The target is an oxidoreductase molybdopterin-binding domain-containing protein from Planctomycetaceae.

Target sequence: MSSSLTICGTIGEPVQLTATELSQLPEAWQVRDLATVVPGREGAAIRLSALLDAFPPTEGATHITLHASRDGFAASLPMEAVRDVGLLVYEQNAAPLTAERGGPFRFLIENAAPCKTAELDACANVKFVDRIEYSRGPGADTR

Starting minibinder sequence: SKDEMMIELFRLYKEAAKNGLVSREAHEETVSVVKAFLRIKKEAAEAYEAAKRYMEEKLREAKQ

Predicted structure:
């Protein structure tokens, strides 16, 4: 049984995607070797811009919120500010992420500011992500 | 290609959704179609790799 990512909020209906389904989205949208864009990180990721294009919000959405439901953690980010620098990690060692590796998914921001210094900071590099929520205005943020 | 078809579908869908032209039912149907494309793409890749592996084995056997 593969864990799934849920995309929800201001979207028609929630969408569930497995790591396998994420890996099959267009190749132009993939980062197959994460180290090439985030030094020191291993695995494969899909660009956030790809998720926003494939499963777009309905009108008026301005923010995404990354949820790690197991920990009650959330980071809310302006959608347009993060769309081109966000990466959702779905694979490491040719397999879906285990909990030890921060699964089911990890979110990374390319060139993130130091934690607690900006909206797009290292505190928004969220492990254990299981849900991405679209909203009109800022969502939950427990950073 | 399947990637190009998916990218074009996503572009059209995003534009329609942005303009409020997509019902809940159309959204559900679009997601269903996308998932079918993802599944078919994976299955085709698996079938290709299996066939390739089989042929490479037979060629090795013939050269021994």
């Amino acid at each position: 049984m593969s864990s799934s990512l849920t995309i929800c909020g201001t979207i028609g209906e929630p969408v569930q995607l497995t790591a396998t389904e994420l890996s099959q989205l267009p190749e132009a949208w993939q980062v197959r070797d994460l180290a090439t864009v985030v030094p020191g990180r291993e695995g494969a990721a899909i660009r956030l811009s790809a998720l926003l294009d494939a499963f777009p919000p309905t009108e008026g959405a301005t923010h995404i919120t990354l949820h790690a439901s197991r920990d009650g953690f959330a980071a809310s980010l302006p959608m347009e500010a993060v769309r081109d620098v966000g990466l959702l990690v779905y694979e490491q060692n040719a397999a879906p992420l285990t909990a030890e590796r921060g699964g089911p998914f990890r979110f990374l921001i390319e060139n993130a500011a130091p934690c607690k210094t900006a909206e797009l900071d290292a505190c928004a590099n969220v492990k254990f992500v299981d849900r991405i929520e679209y909203s009109r205005g800022p969502g939950a943020d427990t950073r | 290609s399947k990637d190009e078809m998916m990218i074009e579908l996503f572009r059209l869908y995003k534009e329609a959704a942005k303009n409020g032209l997509v019902s809940r039912e159309a959204h559900e149907e679009t997601v269903s179609v996308v998932k079918a494309f993802l599944r078919i793409k994976k299955e085709a890749a698996e079938a290709y790799e299996a066939a390739k592996r089989y042929m490479e084995e037979k060629l090795r056997e013939a050269k021994q």

All structures and binding effects here were computed rather than measured, and they could be mistaken.

We begin with p.Lys14Val, in the binder's first helix. Lys14 formed a salt bridge with the target's Asp53, close to the target's Arg83. The change presumably made the binder far inferior to the running best, the starting design. No reliable pose emerged, perhaps because valine has neither the reach nor the charge to pair with Asp53.

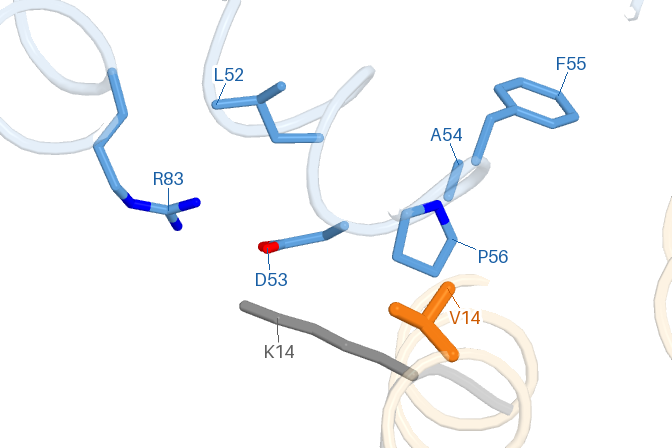
p.Lys14Val, overlaid on the earlier pose near target Asp53 and Arg83, with the old side chain gray, the new one orange and target residues blue. These views use one predicted model apiece and draw its polar contacts as dashes; a bond that most other predictions lack is treated as absent in the text.

Next came p.Phe10Trp+p.Lys18Arg+p.Lys41Arg. In the first helix, Phe10 lay against the target's Leu25, Pro26, Trp29 and Ala54, while Lys18 grazed its Glu59. Lys41, in a binder loop, hydrogen-bonded to the backbone of target Gln24. This variant probably bound much worse. Its placement was uncertain. Tryptophan may have fitted that hydrophobic patch poorly, but three changes shared the result.

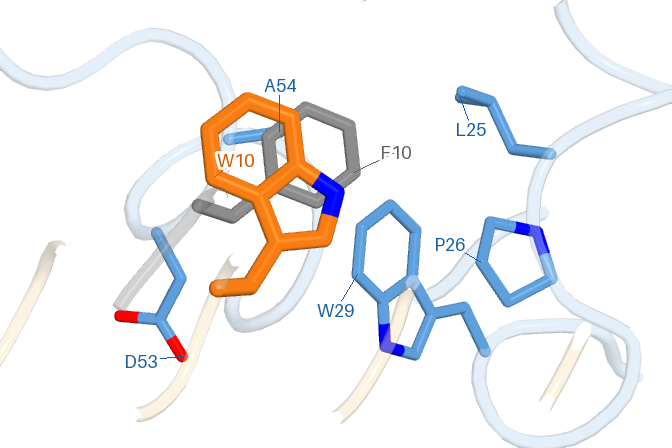
p.Phe10Trp with target Leu25, Pro26, Trp29 and Ala54.

The design p.Phe10Ile+p.Lys18Arg+p.Lys41Phe altered the same binder residues, with their contacts around the target's Pro26, Glu59 and Gln24. It was predicted to engage the target far less strongly than the running best did. Again the model could not place it. The patch may prefer phenylalanine's shape, although both triple variants also carried Arg18 and lacked Lys41.

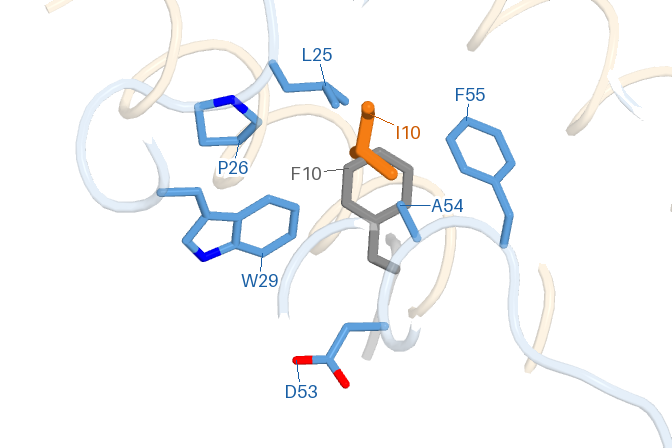
p.Phe10Ile, overlaid on the earlier pose, with target Leu25, Pro26, Trp29 and Ala54.

Now to the binder's second helix and p.Leu38Arg. Leu38 rested against the target's Glu21, Gln24 and Leu25. Taken on its own, the change appeared to disfavor predicted binding strongly. No dependable complex came out. An arginine near Glu21 sounds attractive, but it may have put a long, charged group where Leu25 needed a nonpolar neighbor.

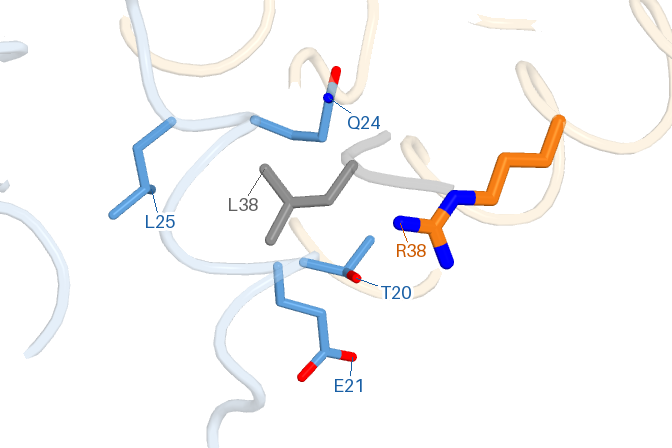
p.Leu38Arg, overlaid on the earlier pose, with target Glu21, Gln24 and Leu25.

With p.Lys41Thr, the binder's loop lysine was changed alone. It had leaned on target Gln24 and hydrogen-bonded to its backbone. Compared with the running best, this produced much looser modelled binding. The pose became uncertain. Threonine may be too short to reach Gln24, and since arginine and phenylalanine had fared badly in combinations, lysine itself may have suited this spot.

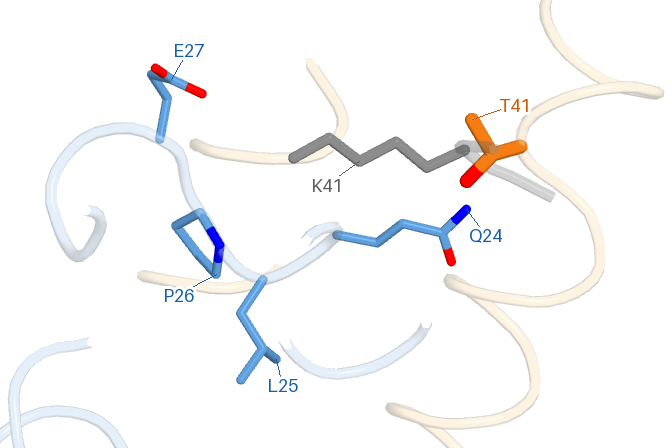
p.Lys41Thr with target Gln24, Leu25, Pro26 and Glu27.

Then came p.Glu28Arg, in the second helix, where the binder's Glu28 touched the target's Glu13, one negative charge beside another. With this change introduced, binding was expected to improve greatly. Arg28 formed a salt bridge with Glu13, so the likely explanation is that a repulsion became an attraction. This design became the running best.

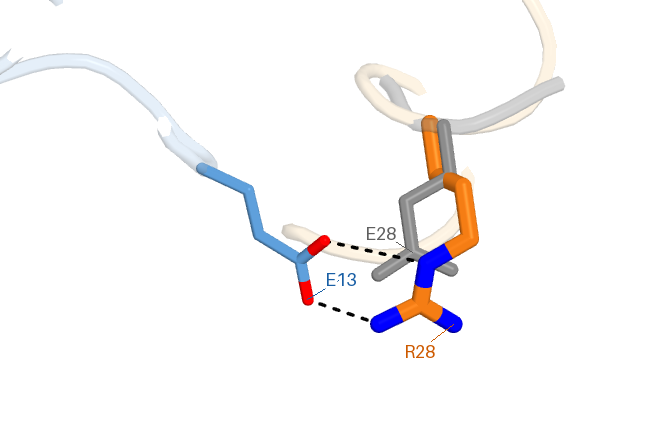
p.Glu28Arg with target Glu13.

The following design added p.Ala17Arg. Ala17, in the binder's first helix, sat against target Pro56 and shared a backbone hydrogen bond with target Glu59. In terms of binding, the change presumably left the binder far inferior to the running best. It yielded no trustworthy pose. Where two backbones approach so closely, there may be little room for arginine.

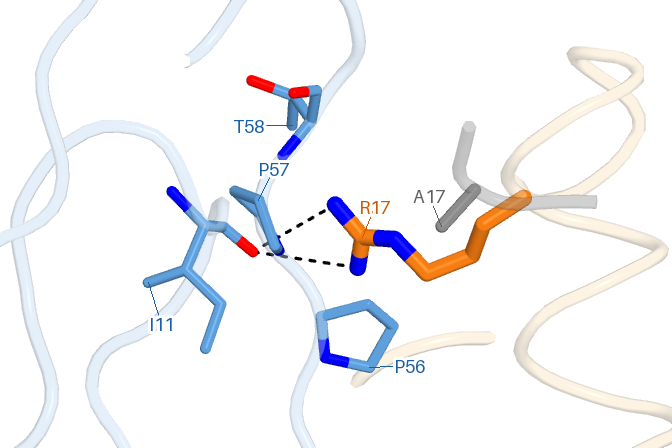
p.Ala17Arg with target Ile11, Pro56, Pro57 and Thr58.

With p.Leu38Val we return to the binder leucine that touched the target's Glu21, Gln24 and Leu25. This variant probably bound much worse. The model found no convincing placement. Valine is still hydrophobic but one carbon shorter, and in this arrangement of the binder it may not have reached far enough.

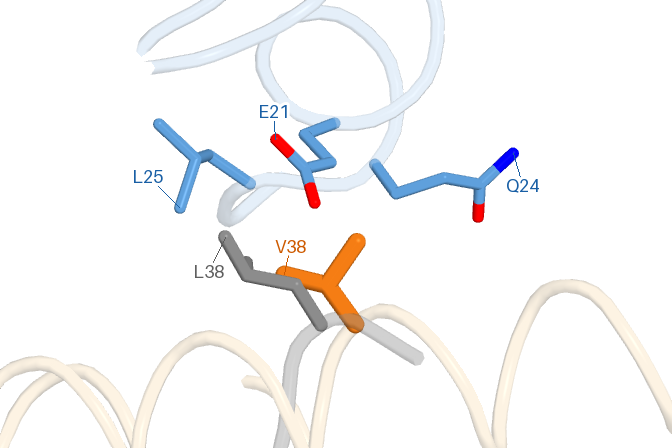
p.Leu38Val with target Glu21, Gln24 and Leu25.

Next was p.Lys42Gly, at a binder loop residue that lay against the target's Thr20 and Gln24. The variant was computed to engage the target far less strongly than the running best did. Gly42 made no lasting contact, and distant contacts went too: binder Phe10 with target Pro26, Ala17 with Pro56, and Val34 with Phe55. Glycine may have loosened the loop and unsettled both helices.

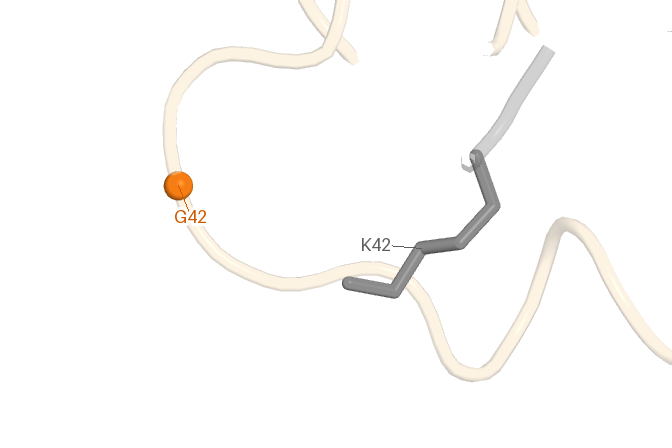
p.Lys42Gly, with the old binder laid onto the new pose and no target residue close enough to draw.

Consider p.Lys14Arg+p.Leu38Val+p.Glu46Ala. Binder Lys14 paired with target Asp53 and touched Pro56, Leu38 met the target's Glu21, Gln24 and Leu25, and Glu46, in the third helix, had no steady target contact. Together, the changes appeared to disfavor predicted binding heavily. There was no reliable pose to inspect. Val38 had already done this alone, so the other two changes could not be judged.

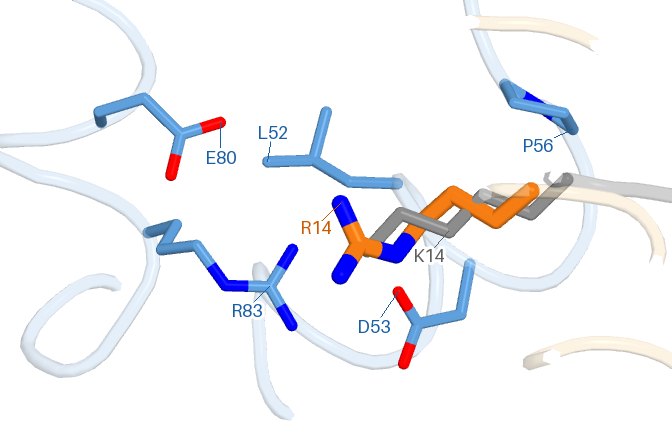
p.Lys14Arg with target Asp53, Pro56, Glu80 and Arg83.

Then came p.Lys14Arg+p.Lys35Leu+p.Leu38Val. Binder Lys14 and Leu38 had the contacts just described, while Lys35, in the second helix, formed a salt bridge with target Glu21 and a hydrogen bond to the backbone of target Gln16. Compared with the running best, this combination produced tighter predicted binding, and all three changes were carried forward.

The pose shifted. Leu35 lay against target Phe55, Arg14 kept the salt bridge to Asp53, and Val38 kept leucine's three partners. Binder Lys2 gained hydrogen bonds to target Gln24, Phe10 traded the target's Leu25 and Trp29 for Asp53, and Ala17 left Pro56. Hydrophobic contact with Phe55 may have favored a pose in which valine was long enough. But Leu35 was never tried alone, and this design also differed from the previous one in keeping Glu46.

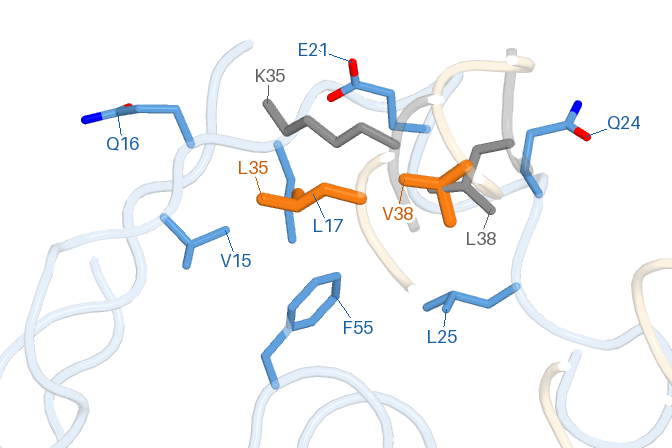
p.Leu38Val and p.Lys35Leu with target Gln16, Glu21, Gln24, Leu25 and Phe55.

On that background came p.Asp3Leu+p.Arg24Gln+p.Ile40Leu. Asp3, in the binder's first helix, touched target Pro26 and hydrogen-bonded to the backbone of Glu27. Arg24, in the second helix, touched target Thr58, and Ile40, in the loop, touched target Gln24. With these changes, binding was expected to weaken sharply. The complex could not be modelled with confidence. Leucine cannot make Asp3's side-chain hydrogen bond, though any of the three might have been responsible.

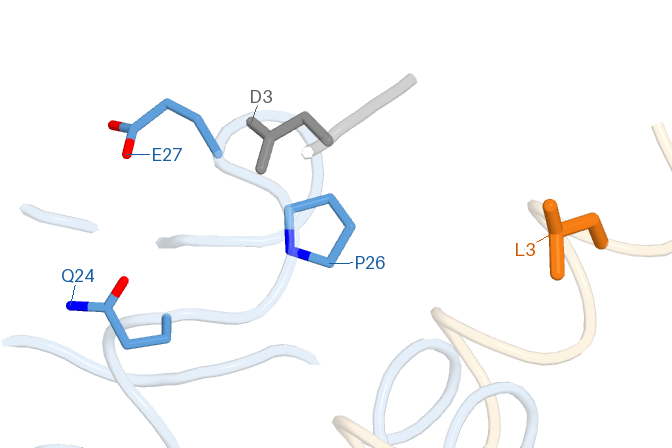
p.Asp3Leu, overlaid on the earlier pose, with target Gln24, Pro26 and Glu27.

Next was p.Phe10Leu+p.Arg24Asn+p.Val31Leu. Binder Phe10 now met the target's Pro26, Asp53 and Ala54, Arg24 met its Thr58, and Val31, in the second helix, met its Phe55. These changes presumably made the binder far inferior to the running best. No clear pose remained. Reshaping two hydrophobic contacts at once may have spoiled the fit, but the loss of Arg24 could also have contributed.

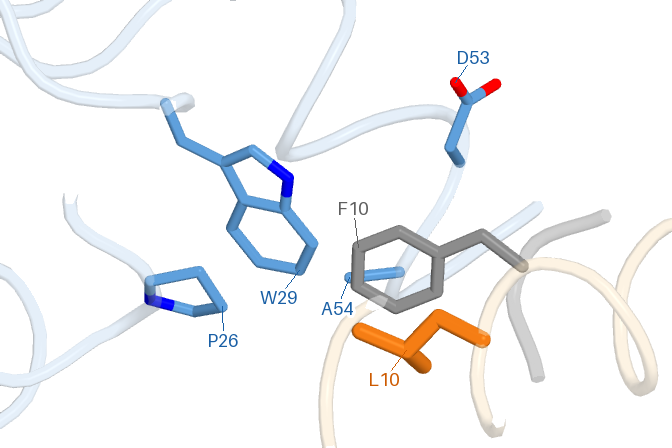
p.Phe10Leu with target Pro26, Trp29, Asp53 and Ala54.

The design p.Asp3Glu altered only the binder aspartate that touched target Pro26 and bonded to the Glu27 backbone. This variant probably bound much worse. Its position on the target was unresolved. The charge was unchanged, so length seems to have mattered: one extra carbon may have misplaced the group accepting the hydrogen bond.

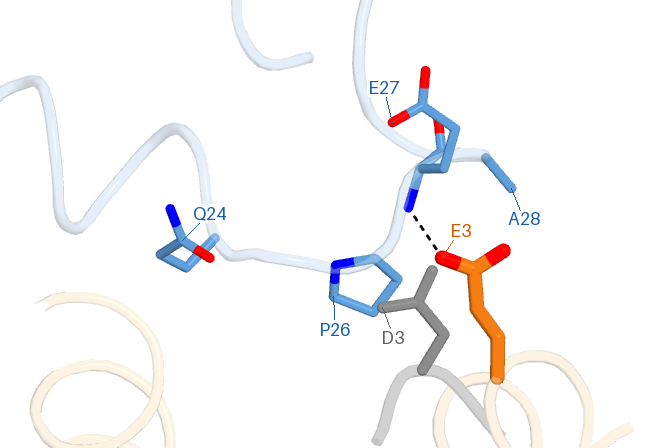
p.Asp3Glu with target Gln24, Pro26, Glu27 and Ala28.

With p.Lys63Ala we move to the binder's third helix, where Lys63 had no persistent contact with the target. The variant was predicted to engage the target more strongly than the running best did, and it took that place. Ala63 made no steady contact either, so the contacts do not explain the gain.

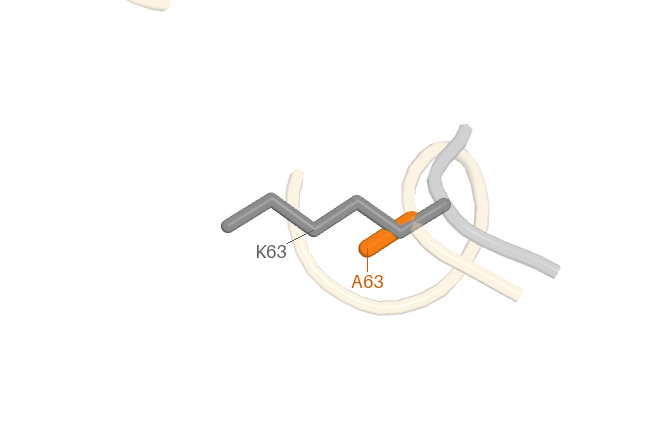
p.Lys63Ala, with no target residue close enough to draw.

Then came p.Thr30His, in the binder's second helix, where Thr30 likewise had no regular target partner. Taken on its own, the change appeared to favor predicted binding. His30 hydrogen-bonded to the backbone of the target's Asp53 and Ala54 and lay against Pro56. The longer, polar ring probably bridged a gap that threonine could not. This became the running best.

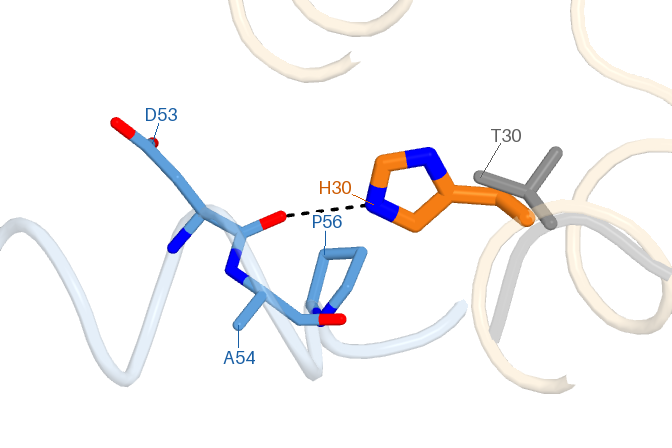
p.Thr30His with target Asp53, Ala54 and Pro56.

Back in the first helix, p.Met6Leu replaced a binder methionine that touched the target's Leu25 and Pro26. Compared with the running best, it produced much looser computed binding. Leu6 touched only Pro26, while binder Lys2 lost a hydrogen bond to target Gln24 and Ile40 lost its contact there. Methionine's long, flexible chain probably reached where branched leucine could not.

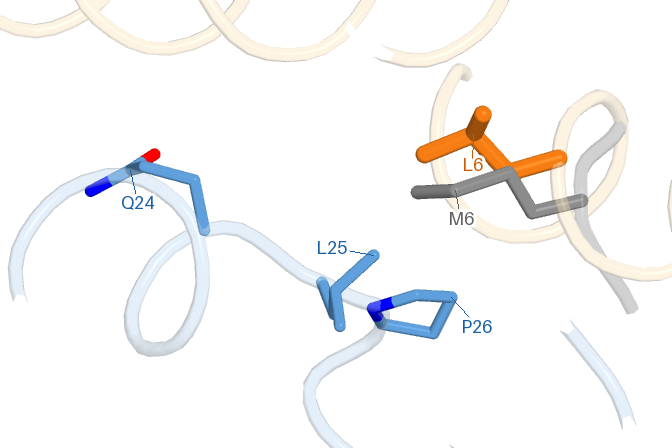
p.Met6Leu with target Gln24, Leu25 and Pro26.

One residue along, p.Ile7Val altered a binder side chain resting on the target's Pro26 and Trp29. With this change, binding was expected to stay about the same. Val7 kept both contacts, suggesting that isoleucine's extra carbon mattered little. Elsewhere, binder Arg24 came near the like-charged target Arg136. The running best kept Ile7.

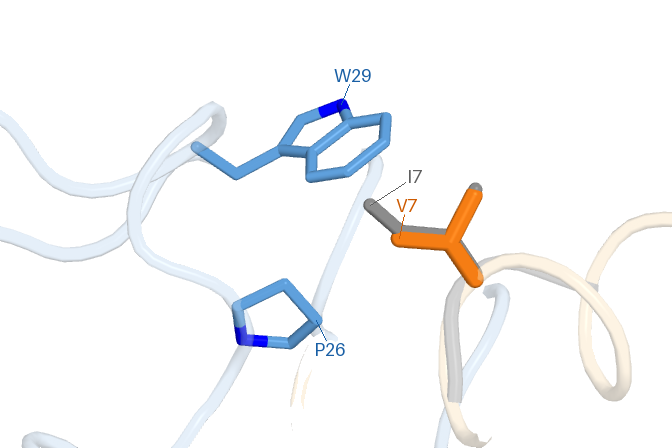
p.Ile7Val with target Pro26 and Trp29.

The best design overall was therefore p.Lys14Arg+p.Glu28Arg+p.Thr30His+p.Lys35Leu+p.Leu38Val+p.Lys63Ala, predicted to bind far better than the start, with a confidently modelled interface.

Final binder sequence: SKDEMMIELFRLYREAAKNGLVSREAHREHVSVVLAFVRIKKEAAEAYEAAKRYMEEKLREAAQ

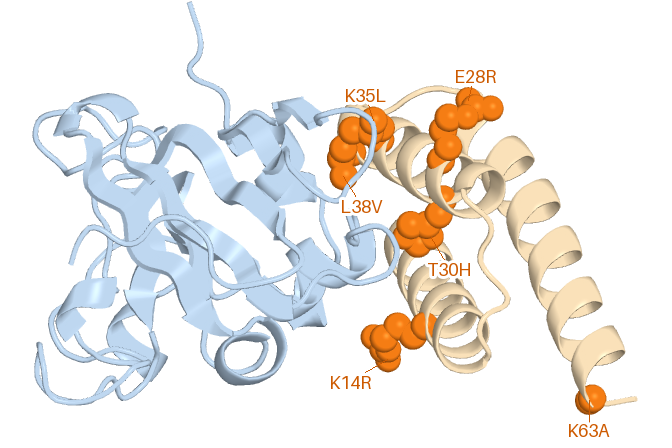
The whole final complex, with the target pale blue, the binder pale orange and side chains that differ from the start as orange spheres.

So what did this target want? The predictions favored two helices carrying closely fitted hydrophobic side chains. On the binder's first helix, Met6, Phe10 and either isoleucine or valine at position 7 surrounded target Pro26. On the second, Val31, Val34 and Leu35 met target Phe55, and Val38 met Leu25. That valine was favored only together with Arg14 and Leu35.

Around this core, the predictions favored polar groups with the right reach: binder Asp3 for the target's Glu27 backbone, a long positive side chain at position 14 for Asp53, and His30 for the Asp53 and Ala54 backbone. Binder Lys2 and Arg39 added bonds to target Gln24 and Glu21, respectively. Arginine was preferred to glutamate at binder position 28, although its salt bridge to Glu13 was not among the final contacts.

The predictions argued against an acid facing target Glu13, arginine at binder positions 17 or 38, and shortening the loop lysines 41 and 42, all judged in the earlier pose. They also warned against trusting a substitution because it looked conservative: p.Asp3Glu and p.Met6Leu each carried a large predicted cost.